Fitting a Minibinder to a Bacterial RCK Domain Protein

A protein surface that mixes oily and polar side chains sets a binder two jobs at once. It has to cover the hydrocarbon, and it has to compensate the polar groups that lose their water along the way. The helical site considered here, on a bacterial RCK N-terminal domain-containing protein, is such a surface, with leucines and isoleucines lying among glutamines and tyrosines.

The target sequence: MRVLILGCGRLTTTLVPDLAGDDVEITILSRDRECLESVSDIPGVEVVLTVEPTMQDYLQLAGVDTADIFLALSDDDHRNALTAQIARYIFNVPKVICHLDNPQLQILYAGLGLDVVGYSFGLLQDIRQSIAK

The starting minibinder, 75 residues long: SPLDFDLPEEEFEKKAAEYAQEIAEEFYTEEWGETLSDEELEEIIDESAESIKEDLIEMYKVYQKLKAEEAAAAN

This is the structural model for those sequences.
């Protein structure tokens, strides 16, 4: 299973140690050299330091065209939404998850068919599950 | 997507703008139409439609670049 992650922040550094395993290859794209260094020693993890400006070229170099899963987890909602749409609809990645912080953008891009996650979205889902008991 | 990414750029941009406006109106009116004033709703629709249109134009550029690369590789 090949996982491509855009962004290296708290979500990525928390997720990657839990996701990494014998059957999982992870590539992380980020501008944050220090964050990439903090996860680069994990077995099955490759890191790609991105420099402005052509996101498409870095996505292709990181193997977006053969990825099984793409995770847009950067701290920039617009970059996450754009790269997720490119991965899903242009490169036909079978599983794409887009993290958005802004609730208005969560609704908008979920309506466009993206698999959107976010703090308030996850909290509301947890509340609904607890009510249904 | 109902958009034809094989259209010429100028025609695609016109249709992308129309589609973006329609989508933003549908989703925000349904979600926020009873919560926001008409003025607040119009502003968020306009801003979101511009954002969607810009995303579609960037996706169009990516699609056209890949299509051109595939044609070159086939020759």

All the structures and binding outcomes here are predicted by computer, and none is measured. Each mutant is built from the running best and compared with it. Mutations are always in the binder, and target residues are identified as such.

Is predicted binding better after changing isoleucine 23 to leucine and methionine 59 to leucine?

Result: No, it is worse. Ile23, on the binder's first helix, rests against target Leu112, while Met59, on the second, meets target Gln85 and Tyr89. The mutant has no reliable bound structure. Leucine keeps both positions oily, so shape may be the trouble at either one.

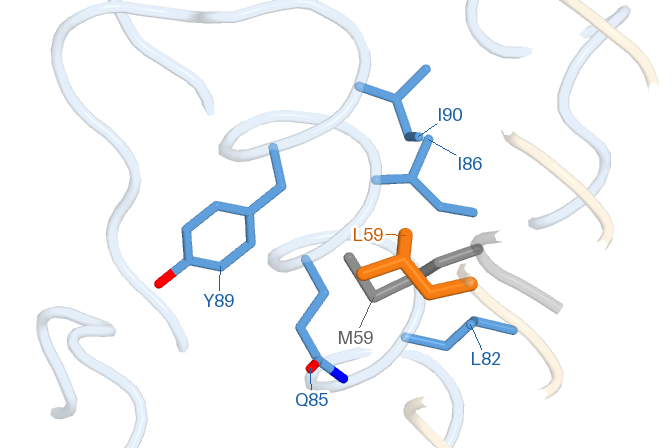
Methionine 59 to leucine, with the old side chain in gray, the new in orange, and target residues including Gln85 and Tyr89 in blue. Here and below, any dashes link polar atoms that lie close in one sampled model; the discussion ignores those that don't recur across predictions.

Does changing phenylalanine 5 to leucine and aspartate 55 to methionine make a better or a worse predicted binder?

Result: A far worse one, which cannot be placed confidently on the target. Phe5, in a loop, only grazes target Ile90, whereas Asp55, on the second helix, hydrogen bonds to target Gln85 and Tyr109. Methionine cannot replace those bonds, making it the likelier culprit.

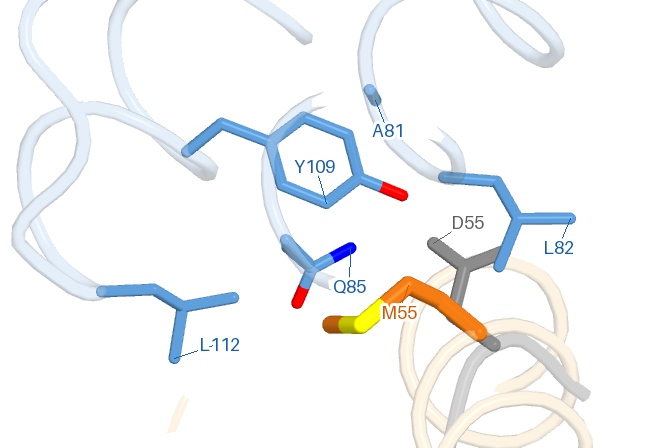
Aspartate 55 to methionine, overlaid on the earlier pose, near target Leu82, Gln85 and Tyr109.

Is the serine 51 to glutamine mutant expected to bind more strongly or more weakly than the running best?

Result: Far more strongly, and it becomes the running best. On the second helix, Ser51 hydrogen bonds to target Tyr109. Gln51 instead lies against target His78 and hydrogen bonds to it. The longer side chain probably helps by bringing both packing surface and a polar tip to the histidine.

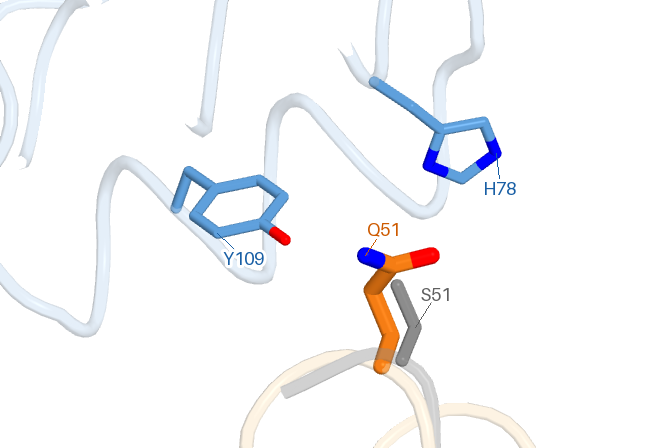
Serine 51 to glutamine, beside target His78 and Tyr109.

Does modelled binding improve after glutamine 51 to serine and glutamate 69 to glutamine?

Result: No, it gets worse. Ser51 loses the hydrogen bond to target His78 and scarcely reaches it, while position 69 only skims target Gln60 before and after. This fits the idea that the reach of Gln51 matters.

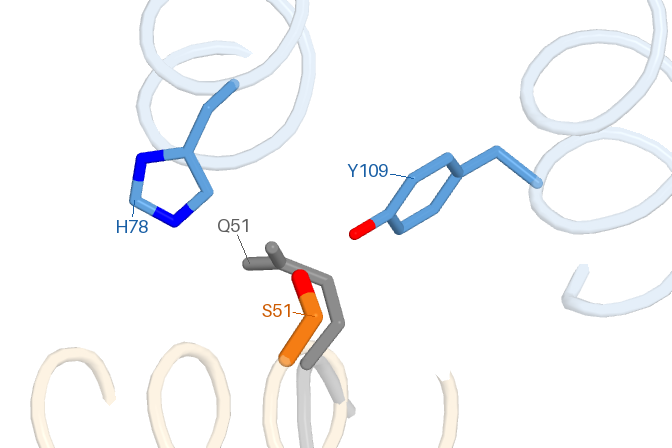
Glutamine 51 to serine, beside target His78 and Tyr109.

Would you expect aspartate 55 to asparagine to make a better or a worse binder?

Result: A far worse one, by prediction. Asn55 keeps the hydrogen bond to target Tyr109 and settles against target Leu82, but loses the bond to target Gln85. The two side chains are nearly the same size, so the site seems to need the carboxylate, for its charge or its ability to accept hydrogen bonds at either oxygen.

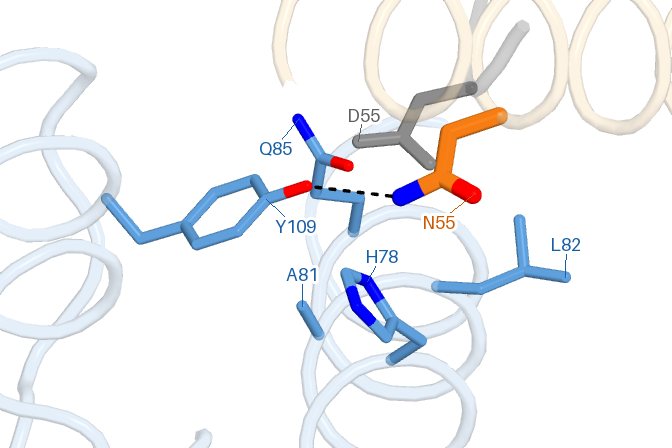
Aspartate 55 to asparagine, among target Leu82, Gln85 and Tyr109.

With valine 62 to tyrosine and lysine 65 to threonine, is computed binding stronger or weaker?

Result: Far weaker, with no dependable placement on the target. Late in the second helix, Val62 nestles among target Gln56, Ile86, Ile90 and Phe91, and Lys65 forms a salt bridge with target Asp57. Tyrosine may crowd that space, and threonine has no charge to offer. Either could account for the drop.

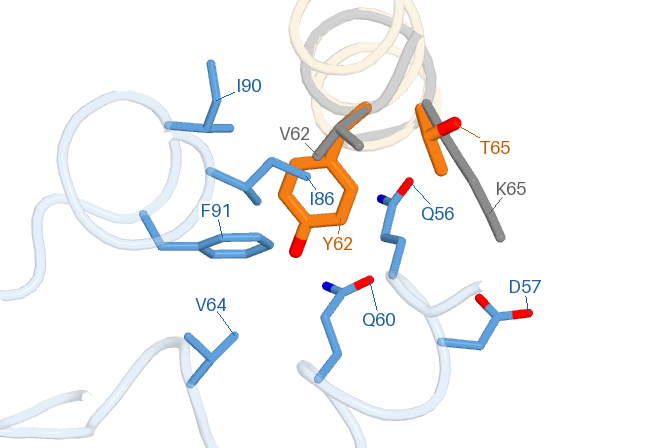
Valine 62 to tyrosine and lysine 65 to threonine, overlaid on the earlier pose, near target Asp57, Ile86 and Ile90.

Is predicted binding better after lysine 65 to tyrosine and leucine 66 to tryptophan?

Result: No, it is far worse. Tyr65 still touches target Gln56 but gives up the salt bridge to target Asp57. Trp66 keeps leucine's contact with target Phe91 and adds target Gln60. Binder Phe27 and Ile44 also lose packing farther away, so the added bulk may disturb the fit on top of the lost charge.

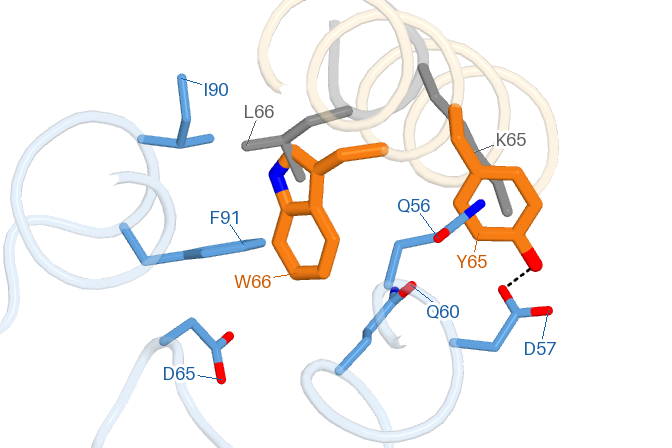
Lysine 65 to tyrosine and leucine 66 to tryptophan, near target Gln56, Asp57, Gln60 and Phe91.

Does tryptophan 32 to phenylalanine give a better or a worse binder in the model?

Result: Neither, as it stays comparable and is not kept. In this design either ring, on the first helix, merely brushes target Ile107, so there is apparently little to lose by shrinking it.

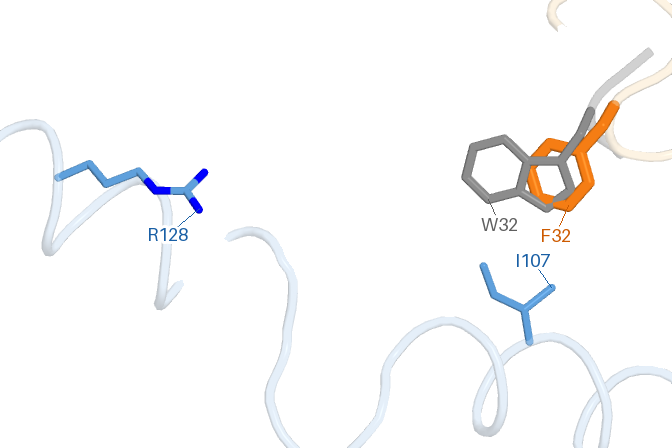
Tryptophan 32 to phenylalanine, with target Ile107 and Arg128.

Is the mutant with phenylalanine 27 to tryptophan and glutamate 69 to aspartate a stronger or weaker predicted binder?

Result: It is about on par with the running best. On the first helix, Trp27 holds on to target Ile107 and Gly111 but loses target Leu108. Asp69 gives up a marginal contact with target Gln60. The larger ring brings no evident benefit.

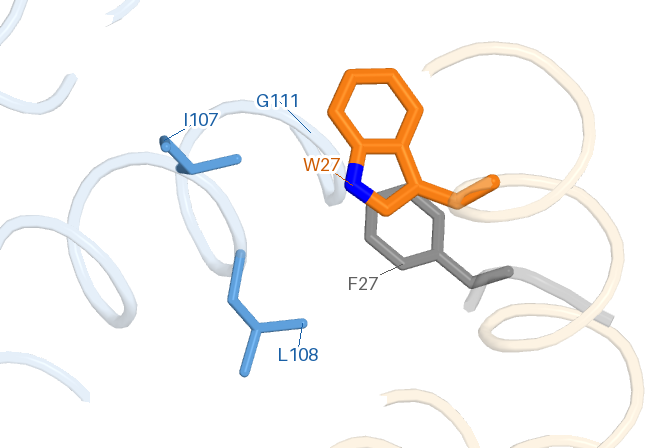
Phenylalanine 27 to tryptophan, near target Ile107, Leu108 and Gly111.

Does computed binding improve with glutamine 51 to phenylalanine and aspartate 55 to asparagine?

Result: No, it is far worse, and the bound arrangement is uncertain. The original pair hydrogen bonds to target His78, Gln85 and Tyr109. Since Asn55 is very costly alone, this mutant says little about Phe51 itself.

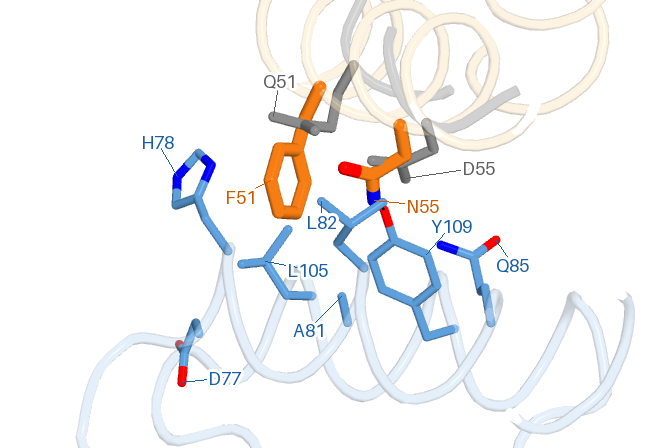
Glutamine 51 to phenylalanine and aspartate 55 to asparagine, near target His78, Gln85 and Tyr109.

Does tyrosine 28 to leucine turn this into a better or a worse predicted binder?

Result: Neither, and the running best stands. Tyr28, on the first helix, hydrogen bonds to the backbone of target Gln104 and leans on target Leu108. Leu28 makes no lasting contact, which suggests that those interactions are dispensable.

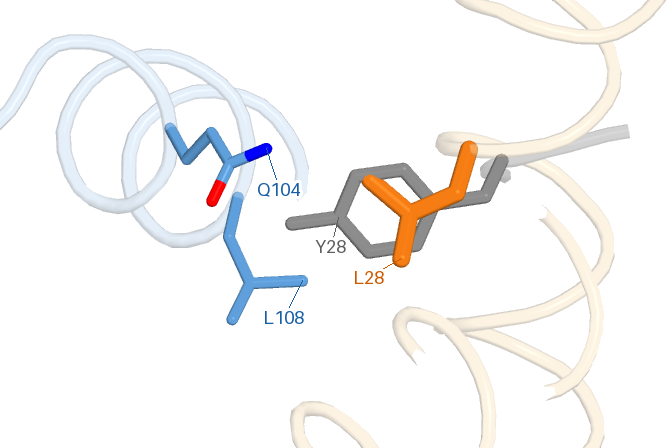
Tyrosine 28 to leucine, beside target Gln104 and Leu108.

When tyrosine 28 to leucine comes with isoleucine 52 to leucine, is modelled binding stronger or weaker?

Result: Stronger, and both mutations are carried forward. Leu52, on the second helix, covers target Leu108 and Leu112 as isoleucine does, and Leu28 now reaches target Ile107. Binder Trp32 gains packing against target Pro103 and Gln104, and the backbone of binder Ile44 hydrogen bonds to that glutamine. Because Leu28 alone is neutral, the different branching of Leu52 probably lets the helices seat better, perhaps only in partnership with Leu28.

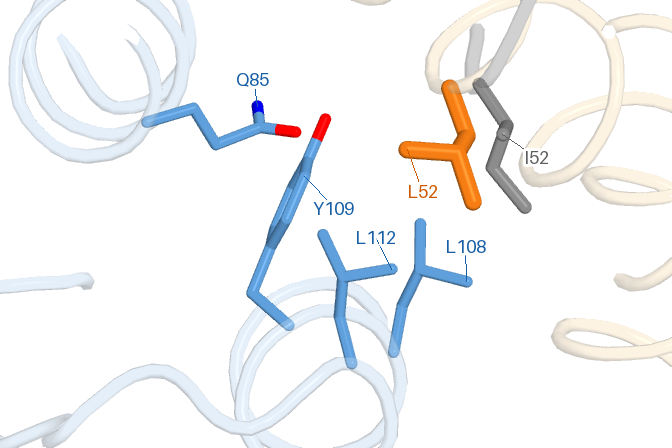
Isoleucine 52 to leucine, near target Leu108, Tyr109 and Leu112.

Is predicted binding better after phenylalanine 27 to lysine?

Result: No, it is essentially unchanged, so Phe27 stays. Both side chains lie over target Gly111. Glycine leaves a shallow spot on a helix, and lysine's hydrocarbon stem may cover it about as well as a ring does.

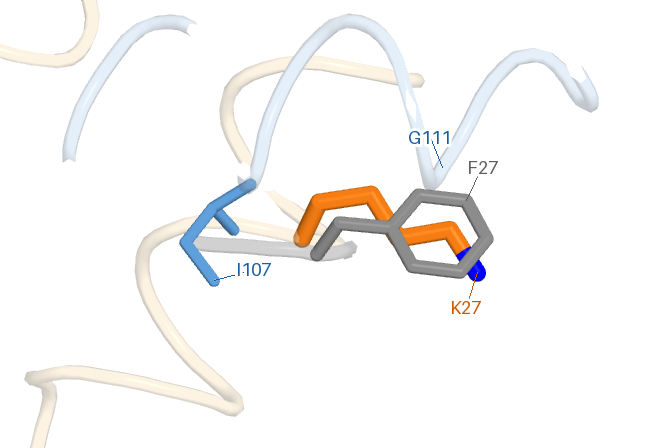
Phenylalanine 27 to lysine, beside target Ile107 and Gly111.

Do glutamate 31 to aspartate and aspartate 55 to lysine make a better or a worse binder in the model?

Result: A far worse one, with no trustworthy bound structure. Glu31, on the first helix, touches target Ile107, and shortening it may cost something. The stronger suspect is Lys55, which puts a long, positive side chain where aspartate accepts hydrogen bonds from target Gln85 and Tyr109.

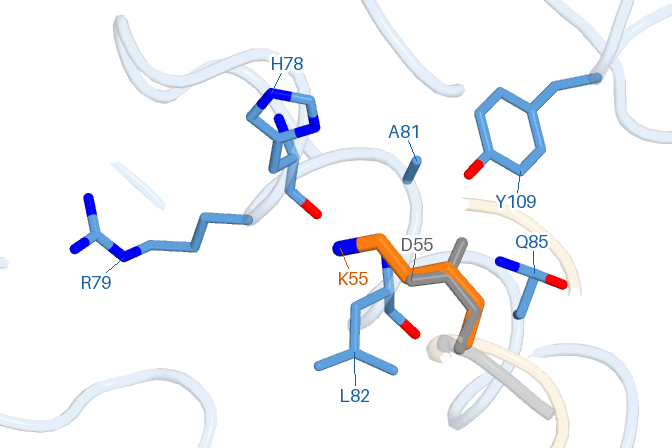
Aspartate 55 to lysine, overlaid on the earlier pose, near target Leu82, Gln85 and Tyr109.

Is the phenylalanine 27 to leucine mutant predicted to be stronger or weaker than the running best?

Result: About level, and it is set aside. Leu27 keeps the contact with target Gly111 and adds target Leu108 to no clear effect. This position seems to accept quite different side chains.

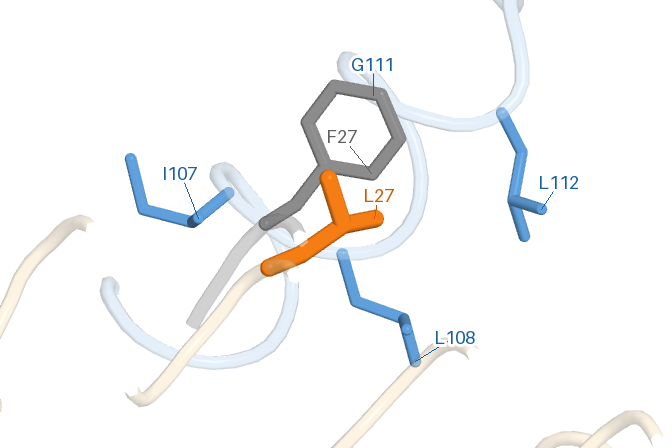
Phenylalanine 27 to leucine, near target Leu108, Gly111 and Leu112.

Does computed binding improve after isoleucine 23 to lysine and tryptophan 32 to phenylalanine?

Result: Yes, and both join the running best. Ile23 by now only grazes target Leu108 and Leu112, whereas Lys23 rests on the latter, presumably through its stem. Phe32 stays against target Gln104 and trades target Pro103 and Phe121 for target Ile107. The earlier neutral result for Phe32 points toward Lys23, but the surroundings have changed, so neither can take sole credit.

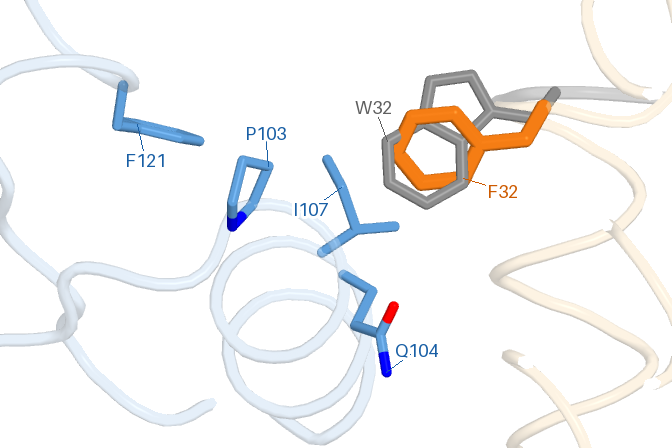
Tryptophan 32 to phenylalanine, with target Pro103, Gln104, Ile107 and Phe121.

Would tyrosine 19 to tryptophan and alanine 24 to aspartate make a better or a worse predicted binder?

Result: A far worse one. On the first helix, either ring at position 19 meets target Leu112. Ala24 hardly reaches target Leu108, but Asp24 presses a charge against that oily side chain, a likely penalty, though the bulk of Trp19 may contribute. Binder Glu47 and Ser48 also lose their hydrogen bonds to target Gln104.

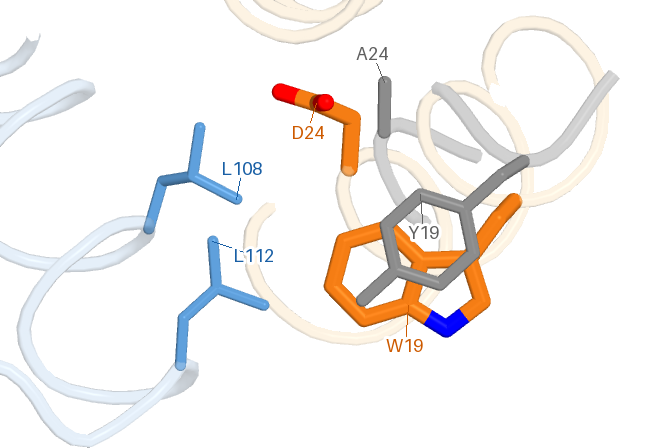
Tyrosine 19 to tryptophan and alanine 24 to aspartate, beside target Leu108 and Leu112.

With phenylalanine 32 to methionine and glutamate 47 to leucine, is expected binding stronger or weaker?

Result: Neither, so the running best is retained. Met32 covers target Gln104 and Ile107 as the ring does. On the second helix, Leu47 makes no stable contact, and the hydrogen bonds from positions 47 and 48 to target Gln104 disappear. Those bonds therefore look optional.

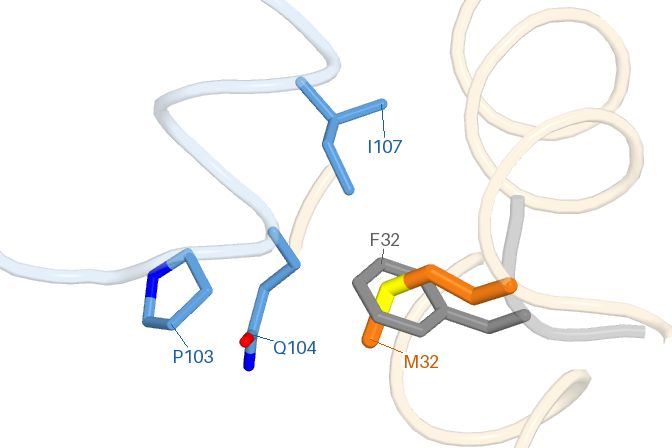
Phenylalanine 32 to methionine, near target Pro103, Gln104 and Ile107.

Is predicted binding better after serine 48 to glutamate and leucine 52 to phenylalanine?

Result: No, it is worse. Glu48 exchanges serine's hydrogen bond to target Gln104 for contact with target Leu105. Phe52 keeps target Leu112 but shifts from target Leu108 to Tyr109, and binder Tyr19 loses its packing. A charge beside leucine or an oversized ring could each be responsible.

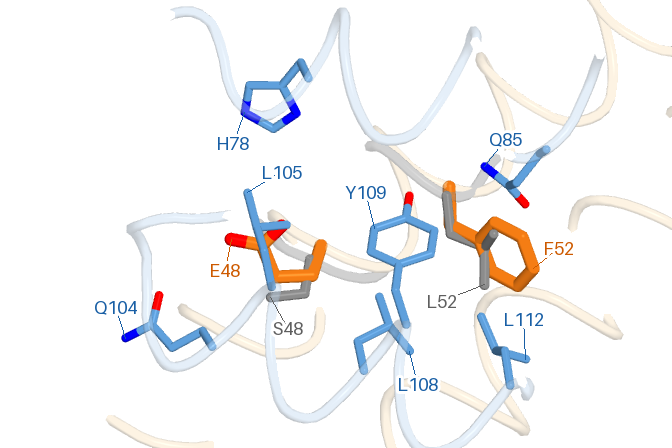
Serine 48 to glutamate and leucine 52 to phenylalanine, near target Gln104, Leu105, Leu108 and Tyr109.

The best design overall combines isoleucine 23 to lysine, tyrosine 28 to leucine, tryptophan 32 to phenylalanine, serine 51 to glutamine and isoleucine 52 to leucine. It is predicted to bind far better than the start, and its interface is modelled with confidence.

Its sequence: SPLDFDLPEEEFEKKAAEYAQEKAEEFLTEEFGETLSDEELEEIIDESAEQLKEDLIEMYKVYQKLKAEEAAAAN

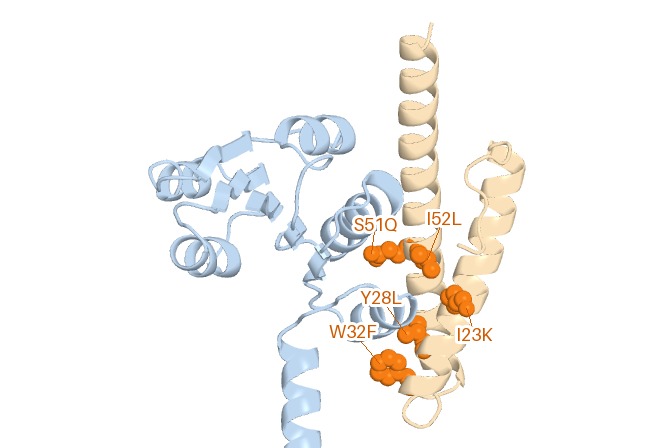
The final complex, with the target in pale blue, the binder in pale orange, and side chains that differ from the start as orange spheres.

For this target, the predictions favor a precise polar center on the binder's second helix. Position 55 needs aspartate, facing target Gln85 and Tyr109, and position 51 does far better with a glutamine that reaches target His78 than with serine. Around that center they favor moderately sized oily side chains: Leu52 on target Leu108 and Leu112, Met59 on target Tyr89, Val62 on target Ile86 and Leu66 on target Phe91, with Lys65 paired to target Asp57. The evidence for these surrounding positions comes from double mutants, so it is less certain.

The first helix looks more forgiving at positions 27, 28 and 32. The favored arrangement sets Lys23 against target Leu112, and Leu28 and Phe32 against target Gln104 and Ile107. The predictions argue against replacing Asp55, even with asparagine, and more tentatively against large rings at positions 52, 62 and 66, losing the positive charge at 65, or pushing an acidic side chain against target Leu105 or Leu108.